# Mutating a nanobody against a Helicobacter bilis NYN domain-containing protein

The target was an NYN domain-containing protein from Helicobacter bilis, possibly one domain of the full protein.

Target sequence: MAVKRPRVAIVFDSENNAAQTRQRITTSMERVLRHGNVVLKAAFGFASKRLQQTYREYGITNYSRNGRIDTQKNIADMRICKYAKEHYREFDCLVIVSDDNDFTPLLTFLKEKGKRVVVYGTQKVGRMLLCESNEYYELRKVCQ

Starting nanobody: EVQLVESGGGLVQAGGSLRLSCVASGIIVELVALAWYRQPPGNERDWVATIFADDINYADSVKGRFTVSRDNAKNTLYLQMNSLEPEDTATYYCWDFRNEIWGQGTLVTVSS

Folding the sequences together gives this model.
Amino acid sequence: MAVKRPRVAIVFDSENNAAQTRQRITTSMERVLRHGNVVLKAAFGFASKRLQQTYREYGITNYSRNGRIDTQKNIADMRICKYAKEHYREFDCLVIVSDDNDFTPLLTFLKEKGKRVVVYGTQKVGRMLLCESNEYYELRKVCQ
Amino acid sequence: EVQLVESGGGLVQAGGSLRLSCVASGIIVELVALAWYRQPPGNERDWVATIFADDINYADSVKGRFTVSRDNAKNTLYLQMNSLEPEDTATYYCWDFRNEIWGQGTLVTVSS
């Protein structure tokens, strides 16, 4: 019997520092393969033109919007949570690229559904998010 | 040391086909993200396609006409270009996302 690889979804919080550089997207995409076969790739929030181009190059579905809407920051968080709750039957593992504690309840929900939850963040990762995750990886700063 | 060396460019009539090669050293093509870009004369470099793991993504302008593949034993990335049009005329480059390294390029000229 062949060993089945887990199905992995990766979600980028484009407004969070953890997901704001081309190098951090590249590192995330290289590392996510350690968790299994990637079946969903999505990004949300305001994203620069360079970041949007990187999403296109990696086949990351871009739910970001053009232009900044300051009163809409919480909407990106809500859309990530809605996306994950709509698609959780399609994956065994979620990787979220963000430092934001506001995703902690999402991790709890997914764990209750039997999913593995992984956080890729920075040194500024929220303590509650870190503690709720099954695995954490620190995305390092860009080399000079 | 990472190096990317493109070859296979040349002159071809519209409707024709070419296959480009990008031979890599210092990286393992199966394990990294690599892309094809092209630079039309007097213009900026444009993204053509990316390969990473089992995923291949194409620019809309080449989808259905161009195919990316790799030969892991030869550590080589390929770009098969079919149904070539004059606007495909450009210098074609291989790009390594991690190391931010370009190859030297190979010129493709498509005549009408």
């Amino acid at each position: 019997m062949a060993v089945k690889r887990p199905r992995v979804a990766i979600v980028f919080d484009s407004e969070n520092n953890a997901a704001q550089t081309r190098q951090r997207i590249t590192t995330s995409m290289e590392r996510v393969l350690r968790h299994g076969n990637v079946v969903l790739k999505a990004a949300f929030g305001f994203a620069s033109k360079r970041l949007q181009q990187t999403y296109r190059e990696y086949g990351i579905t871009n739910y970001s919007r053009n232009g900044r809407i300051d009163t809409q920051k919480n909407i990106a968080d809500m859309r990530i949570c809605k996306y994950a709750k709509e698609h959780y039957r399609e994956f065994d593992c979620l990787v979220i690229v963000s430092d934001d504690n506001d995703f902690t309840p999402l991790l709890t929900f997914l764990k209750e559904k039997g999913k593995r939850v992984v956080v890729y963040g920075t040194q500024k990762v929220g303590r509650m998010l870190l503690c709720e995750s099954n695995e954490y990886y620190e995305l390092r700063k860009v080399c000079q | 040391e990472v190096q990317l060396v493109e070859s296979g460019g040349g002159l071809v009539q519209a409707g024709g086909s070419l296959r480009l090669s990008c031979v890599a050293s210092g990286i393992i093509v199966e394990l990294v993200a690599l892309a094809w870009y092209r630079q039309p004369p007097g213009n900026e470099r444009d993204w053509v396609a990316t390969i990473f793991a089992d995923d291949i993504n194409y620019a809309d302008s080449v989808k259905g006409r161009f195919t990316v593949s790799r030969d892991n034993a030869k550590n080589t990335l390929y770009l098969q270009m079919n149904s070539l049009e004059p606007e495909d005329t450009a210098t074609y480059y291989c790009w390594d996302f991690r190391n931010e390294i370009w190859g030297q390029g190979t010129l493709v000229t498509v005549s009408s």

The site was largely helical, with target residues M29, L33 and Y58 lying among the charged R22, E30, K41 and E57. The nanobody met it with all three CDRs and its framework residues Y37 and W47. Numbering runs sequentially along each chain and follows no antibody scheme.

Every structure here was modeled, and every verdict on binding is a prediction drawn from those models, not a measurement. Each mutant was made from the current lead, the best design up to that point, and compared with it.

## 1. D55S

D55S in CDR2 came out about level in the prediction and was not kept. A salt bridge to target K41 became a hydrogen bond to the same lysine, suggesting that a neutral polar partner served about as well as a charged one.

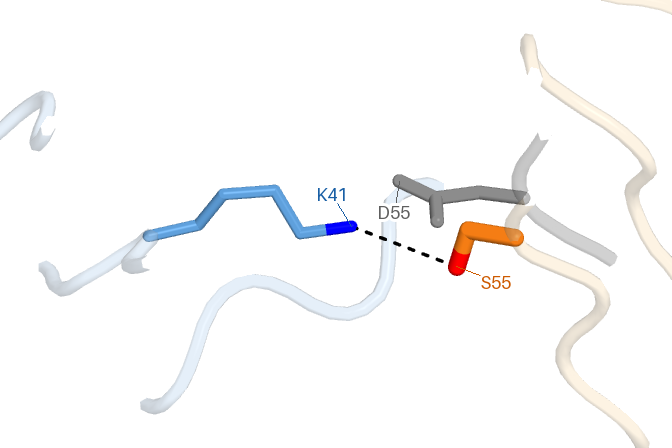
D55S beside target K41, with the old side chain in gray, the new one in orange and the target residue in blue. Here and below, any dashes link polar atoms that lie close in one sampled model; only those that persist from model to model count as bonds in the text.

## 2. V32I

V32I in CDR1 was expected to enhance affinity, and the mutant became the current lead. Valine had made no steady contact with the target, whereas isoleucine, one carbon larger, just reached target E30. The added bulk may have improved the local fit, although so light a contact explains little.

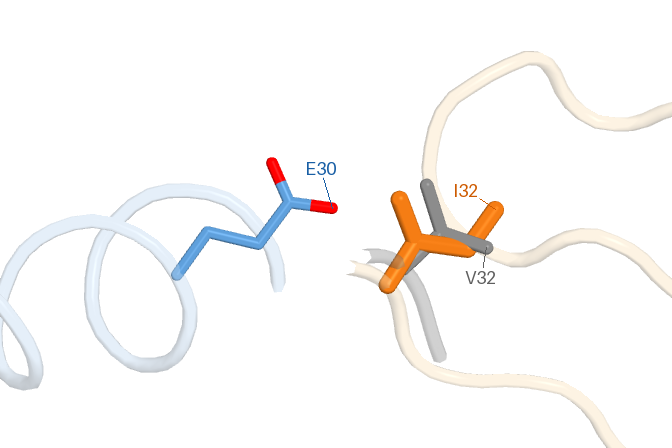
V32I beside target E30.

## 3. A53Q

The CDR2 mutation A53Q came out ahead in the prediction and was carried forward. Both side chains rested against target L33. The longer glutamine may have covered more of the leucine, but it gained no new partner.

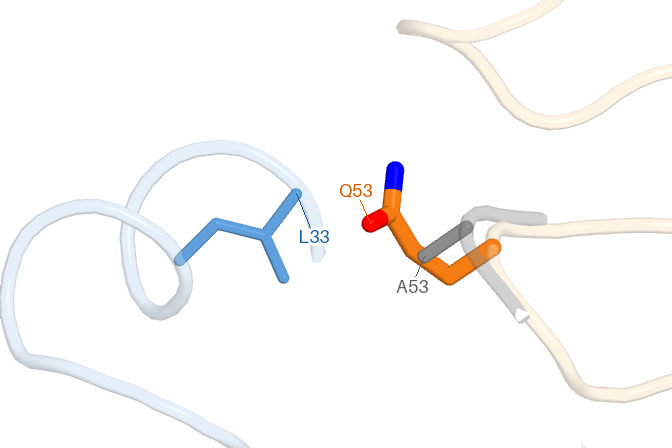
A53Q beside target L33.

## 4. W95E

With W95E in CDR3, predicted affinity fell sharply, and the current lead stood. Tryptophan had only grazed target R22, yet the glutamate mutant could not be placed on the target with confidence. The large ring may have supported the shape of CDR3 in a way that a carboxylate could not.

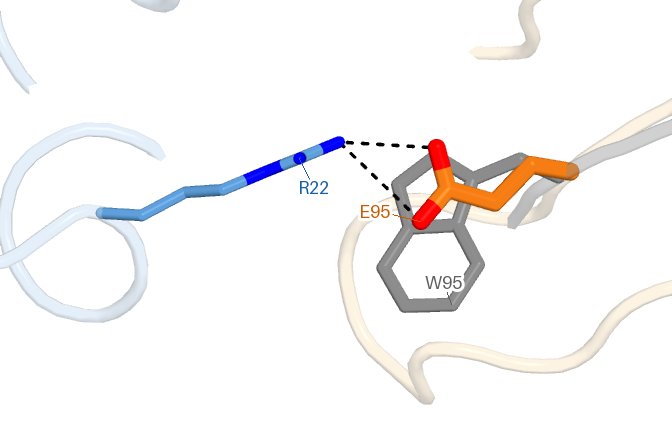
W95E beside target R22.

## 5. F97D

F97D in CDR3 came out far behind in the prediction and was discarded. Phenylalanine had packed against target E57 and Y58. Aspartate formed a salt bridge with target R22 and a hydrogen bond to Y58, but also brought its negative charge close to E57.

Hydrogen bonds from binder Y37 to target R22 and from binder T50 to the target E57 backbone disappeared as well. Repulsion and these losses probably outweighed the new bonds.

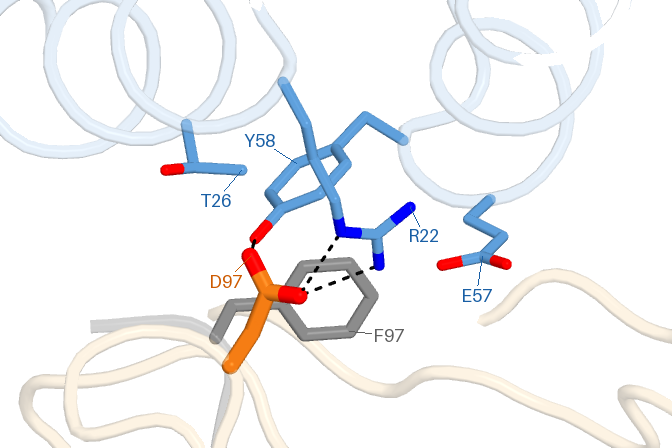
F97D among target R22, T26, E57 and Y58.

## 6. A33G

A33G in CDR1 was expected to reduce affinity greatly, so alanine stayed. Its methyl group had sat against target Y58, whereas glycine made a backbone hydrogen bond to target E30. Binder F52 lost its packing against E30, and binder R98 came near the like-charged target R34. Removing the methyl may have loosened a closely fitted patch.

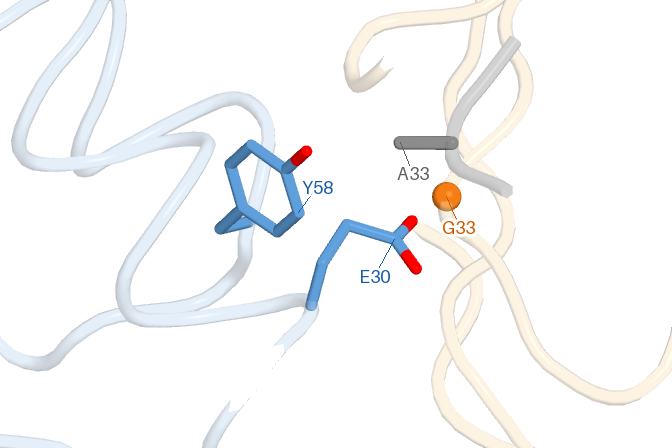
A33G with target E30 and Y58.

## 7. I32V

The reversion I32V came out behind in the prediction, and isoleucine was retained. The light contact with target E30 vanished, while binder R98 stopped packing against E30 and gained a backbone hydrogen bond to target Q23. Isoleucine may therefore have acted partly by positioning other binder residues.

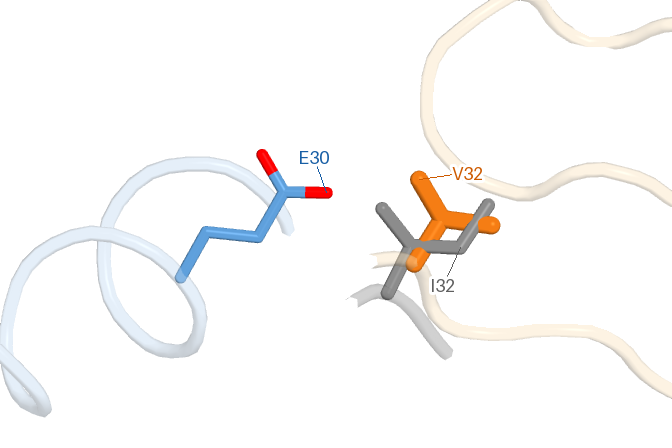
I32V beside target E30.

## 8. A33T

A large drop in affinity was predicted for A33T, which was set aside. Alanine had fitted against target Y58, but with threonine no reliable binding arrangement emerged. Together with the glycine mutant, this suggested a space that suited a methyl group and was too tight for a branched, polar side chain.

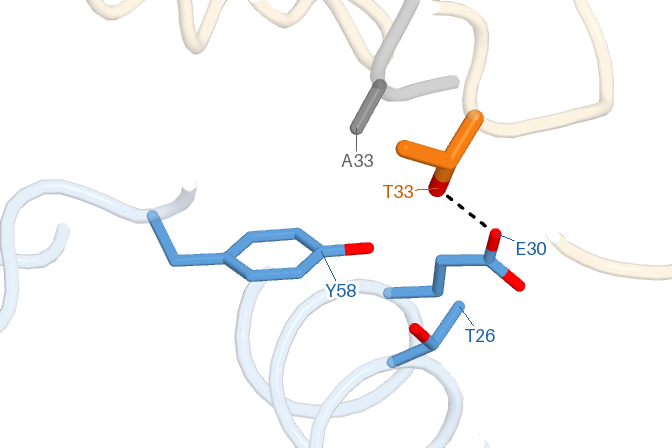
A33T with target T26, E30 and Y58.

## 9. E100D

E100D in CDR3 came out ahead in the prediction and joined the current lead. Glutamate had brushed target Q144, while the shorter aspartate had no steady partner in this model.

Elsewhere, binder Y37 gained packing against target E57, and binder W47 gained packing against target Q53 and a hydrogen bond to E57. Hydrogen bonds from binder Y37 to target R22 and from binder T50 to the E57 backbone were lost. The benefit appeared indirect, perhaps reflecting a better seating of the framework.

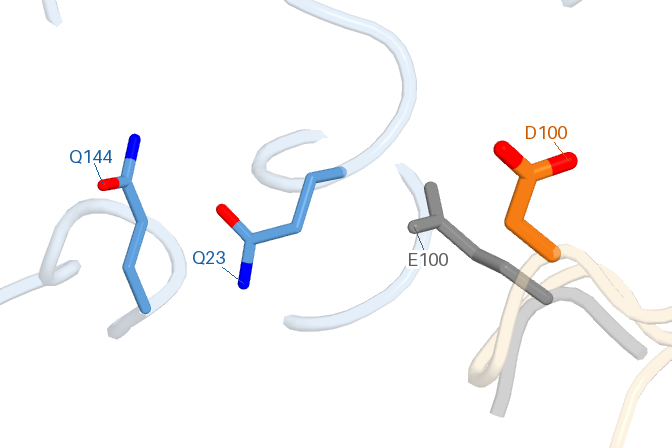
E100D with target Q23 and Q144.

## 10. F97N

F97N was expected to enhance affinity and was adopted. In place of the ring's packing against target E57 and Y58, asparagine hydrogen-bonded to target R22, T26 and Y58, with a backbone hydrogen bond to R22 as well. Binder W47 lost its hydrogen bond to E57.

Asparagine is close to aspartate in size and shape. The contrast with F97D thus suggested that polar bonding paid off here when it brought no negative charge next to E57.

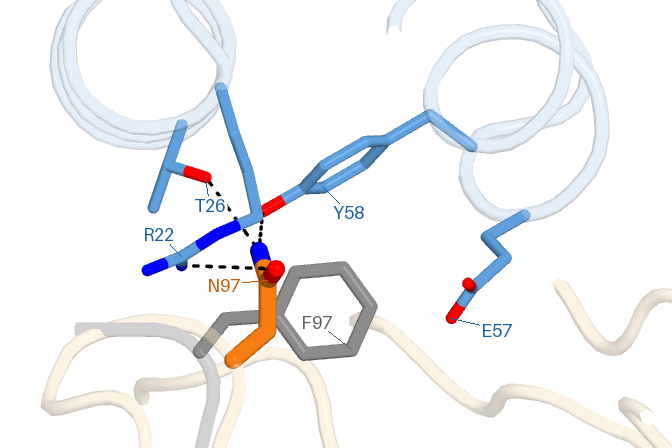
F97N among target R22, T26, E57 and Y58.

## 11. D100I

D100I fell far behind in the prediction and was dropped. In the current lead, which now carried N97, binder D100 packed against target R22 and formed a salt bridge with it. Isoleucine merely skimmed target Q23.

Binder W95 also lost its packing against R22, binder N97 its backbone hydrogen bond to R22, and binder Y37 its packing against target E57. The aspartate had probably helped to hold the arginine where neighboring residues could reach it.

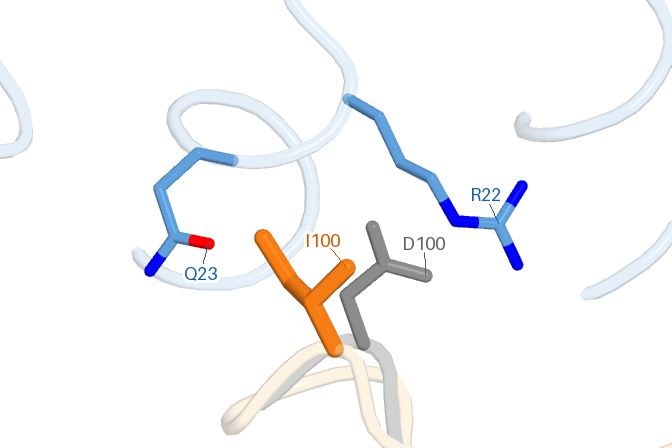
D100I with target R22 and Q23.

## 12. T50F

The CDR2 mutation T50F was expected to reduce affinity severely and was not kept. Threonine had both packed against target E57 and hydrogen-bonded to it. No dependable complex was obtained with phenylalanine, which lacks the hydroxyl and was probably too bulky.

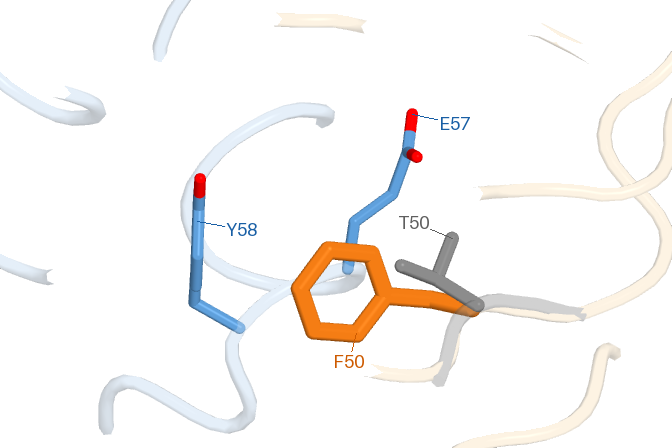
T50F laid onto the earlier design's pose, with target E57 and Y58.

## 13. N97R

The prediction put N97R far behind, so asparagine remained. Arginine packed against target R22, T26 and Y58 and formed a salt bridge with target E57, but it gave up the asparagine's hydrogen bonds and placed a positive charge near R22. That target residue lost its packing with binder W95 and its salt bridge with binder D100, although binder R98 gained packing against target E30.

The result mirrored F97D. Between R22 and E57, either charge found one partner and was apparently repelled by the other.

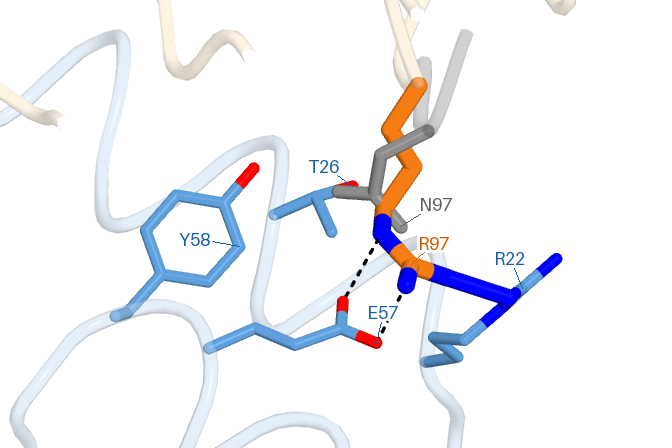
N97R among target R22, T26, E57 and Y58.

## 14. T50K

T50K was expected to reduce affinity greatly and was rejected. Lysine might in principle have paired with target E57, threonine's hydrogen-bond partner, but the mutant's placement was uncertain. As with phenylalanine, the likeliest difficulty was a lack of room.

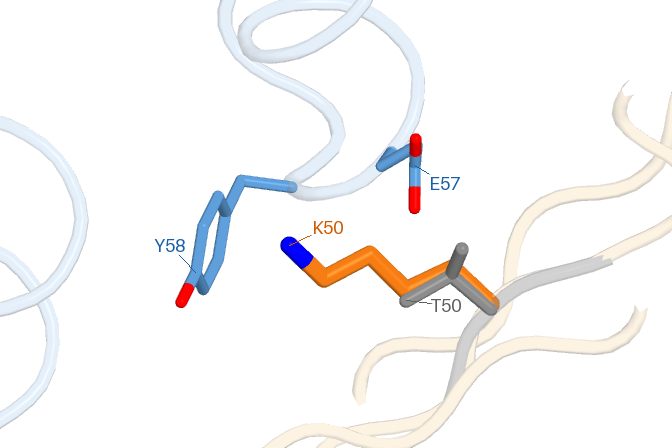
T50K laid onto the earlier design's pose, with target E57 and Y58.

## 15. N99E

N99E in CDR3 came out far behind in the prediction, leaving the current lead unchanged. Asparagine had lightly touched target Q144, and glutamate found no steady partner.

Binder F52 gained packing against target V38 and K41. Binder Y37 traded packing against target E57 for a hydrogen bond to target R22, and binder W47 no longer lay against target Q53 and R56. The nanobody seemed to have shifted, for reasons the local contacts did not reveal.

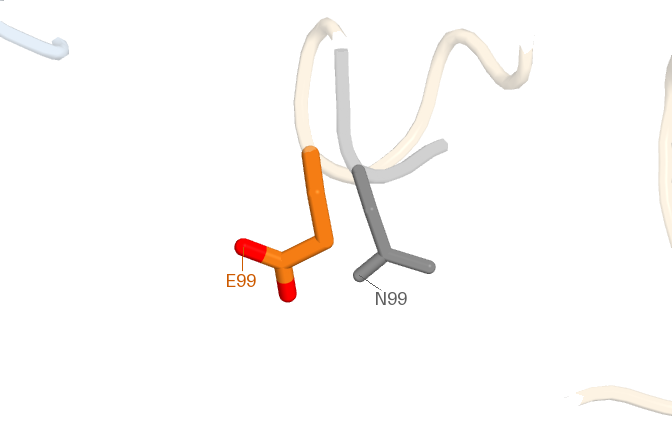
N99E with the old binder laid onto the new pose and no target residue near enough to be drawn.

## 16. I32T

For I32T, a large loss of affinity was expected, and the mutation was discarded. Isoleucine had made glancing contact with target E30, while threonine yielded no convincing complex. With valine also behind isoleucine, the position appeared to prefer hydrophobic bulk, possibly to support CDR1.

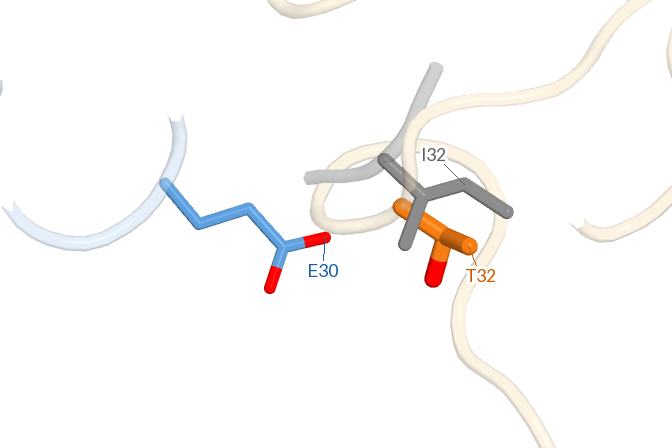
I32T beside target E30.

## 17. F52V

F52V in CDR2 finished far behind in the prediction and was not adopted. The ring had spanned target M29, E30, L33 and Y58, whereas valine reached only E30 and Y58.

Binder A33 gained contacts with E30 and binder T50 with Y58, but T50 lost its hydrogen bond to target E57. Binder Y37 and W47 lost packing against target E57 and Q53, respectively. Uncovering the hydrophobic M29 and L33 was probably the main cost.

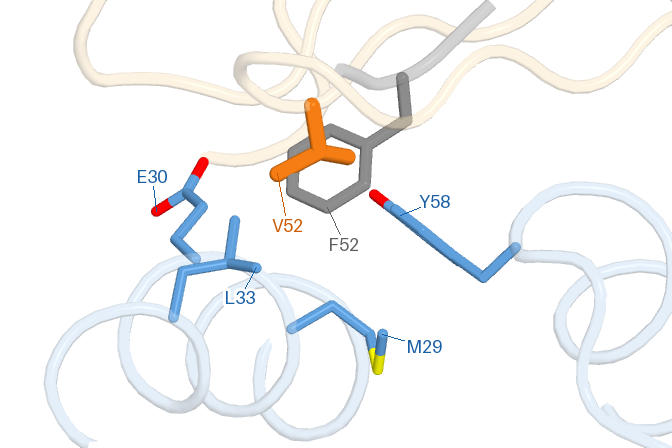
F52V with target M29, E30, L33 and Y58.

## The final design

The best design was V32I/A53Q/F97N/E100D. It came out far ahead of the starting nanobody in the prediction, and its interface was modeled with confidence.

Final sequence: EVQLVESGGGLVQAGGSLRLSCVASGIIVELIALAWYRQPPGNERDWVATIFQDDINYADSVKGRFTVSRDNAKNTLYLQMNSLEPEDTATYYCWDNRNDIWGQGTLVTVSS

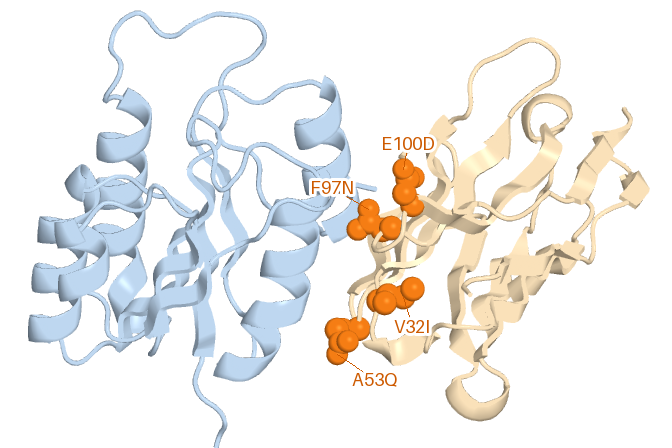
The final complex, with the target in pale blue, the binder in pale orange and the side chains that differ from the start as orange spheres.

## What this target wants from a binder

The predictions favored an aromatic ring at binder position 52 over target M29, L33 and Y58, with glutamine at 53 against L33, alanine at 33 against Y58 and isoleucine at 32. Around target E57, they favored the small, hydroxyl-bearing binder T50, accompanied by framework Y37 and W47.

Target R22 was best served by binder W95, a neutral hydrogen-bonding N97 and a short, acidic D100. Binder R98 and D55 formed salt bridges with target E30 and K41, respectively, although serine did about as well at 55.

The predictions disfavored either charge at binder position 97, large side chains at 50, glycine or threonine at 33, smaller side chains at 32 or 52, glutamate at 95 or 99, and isoleucine at 100.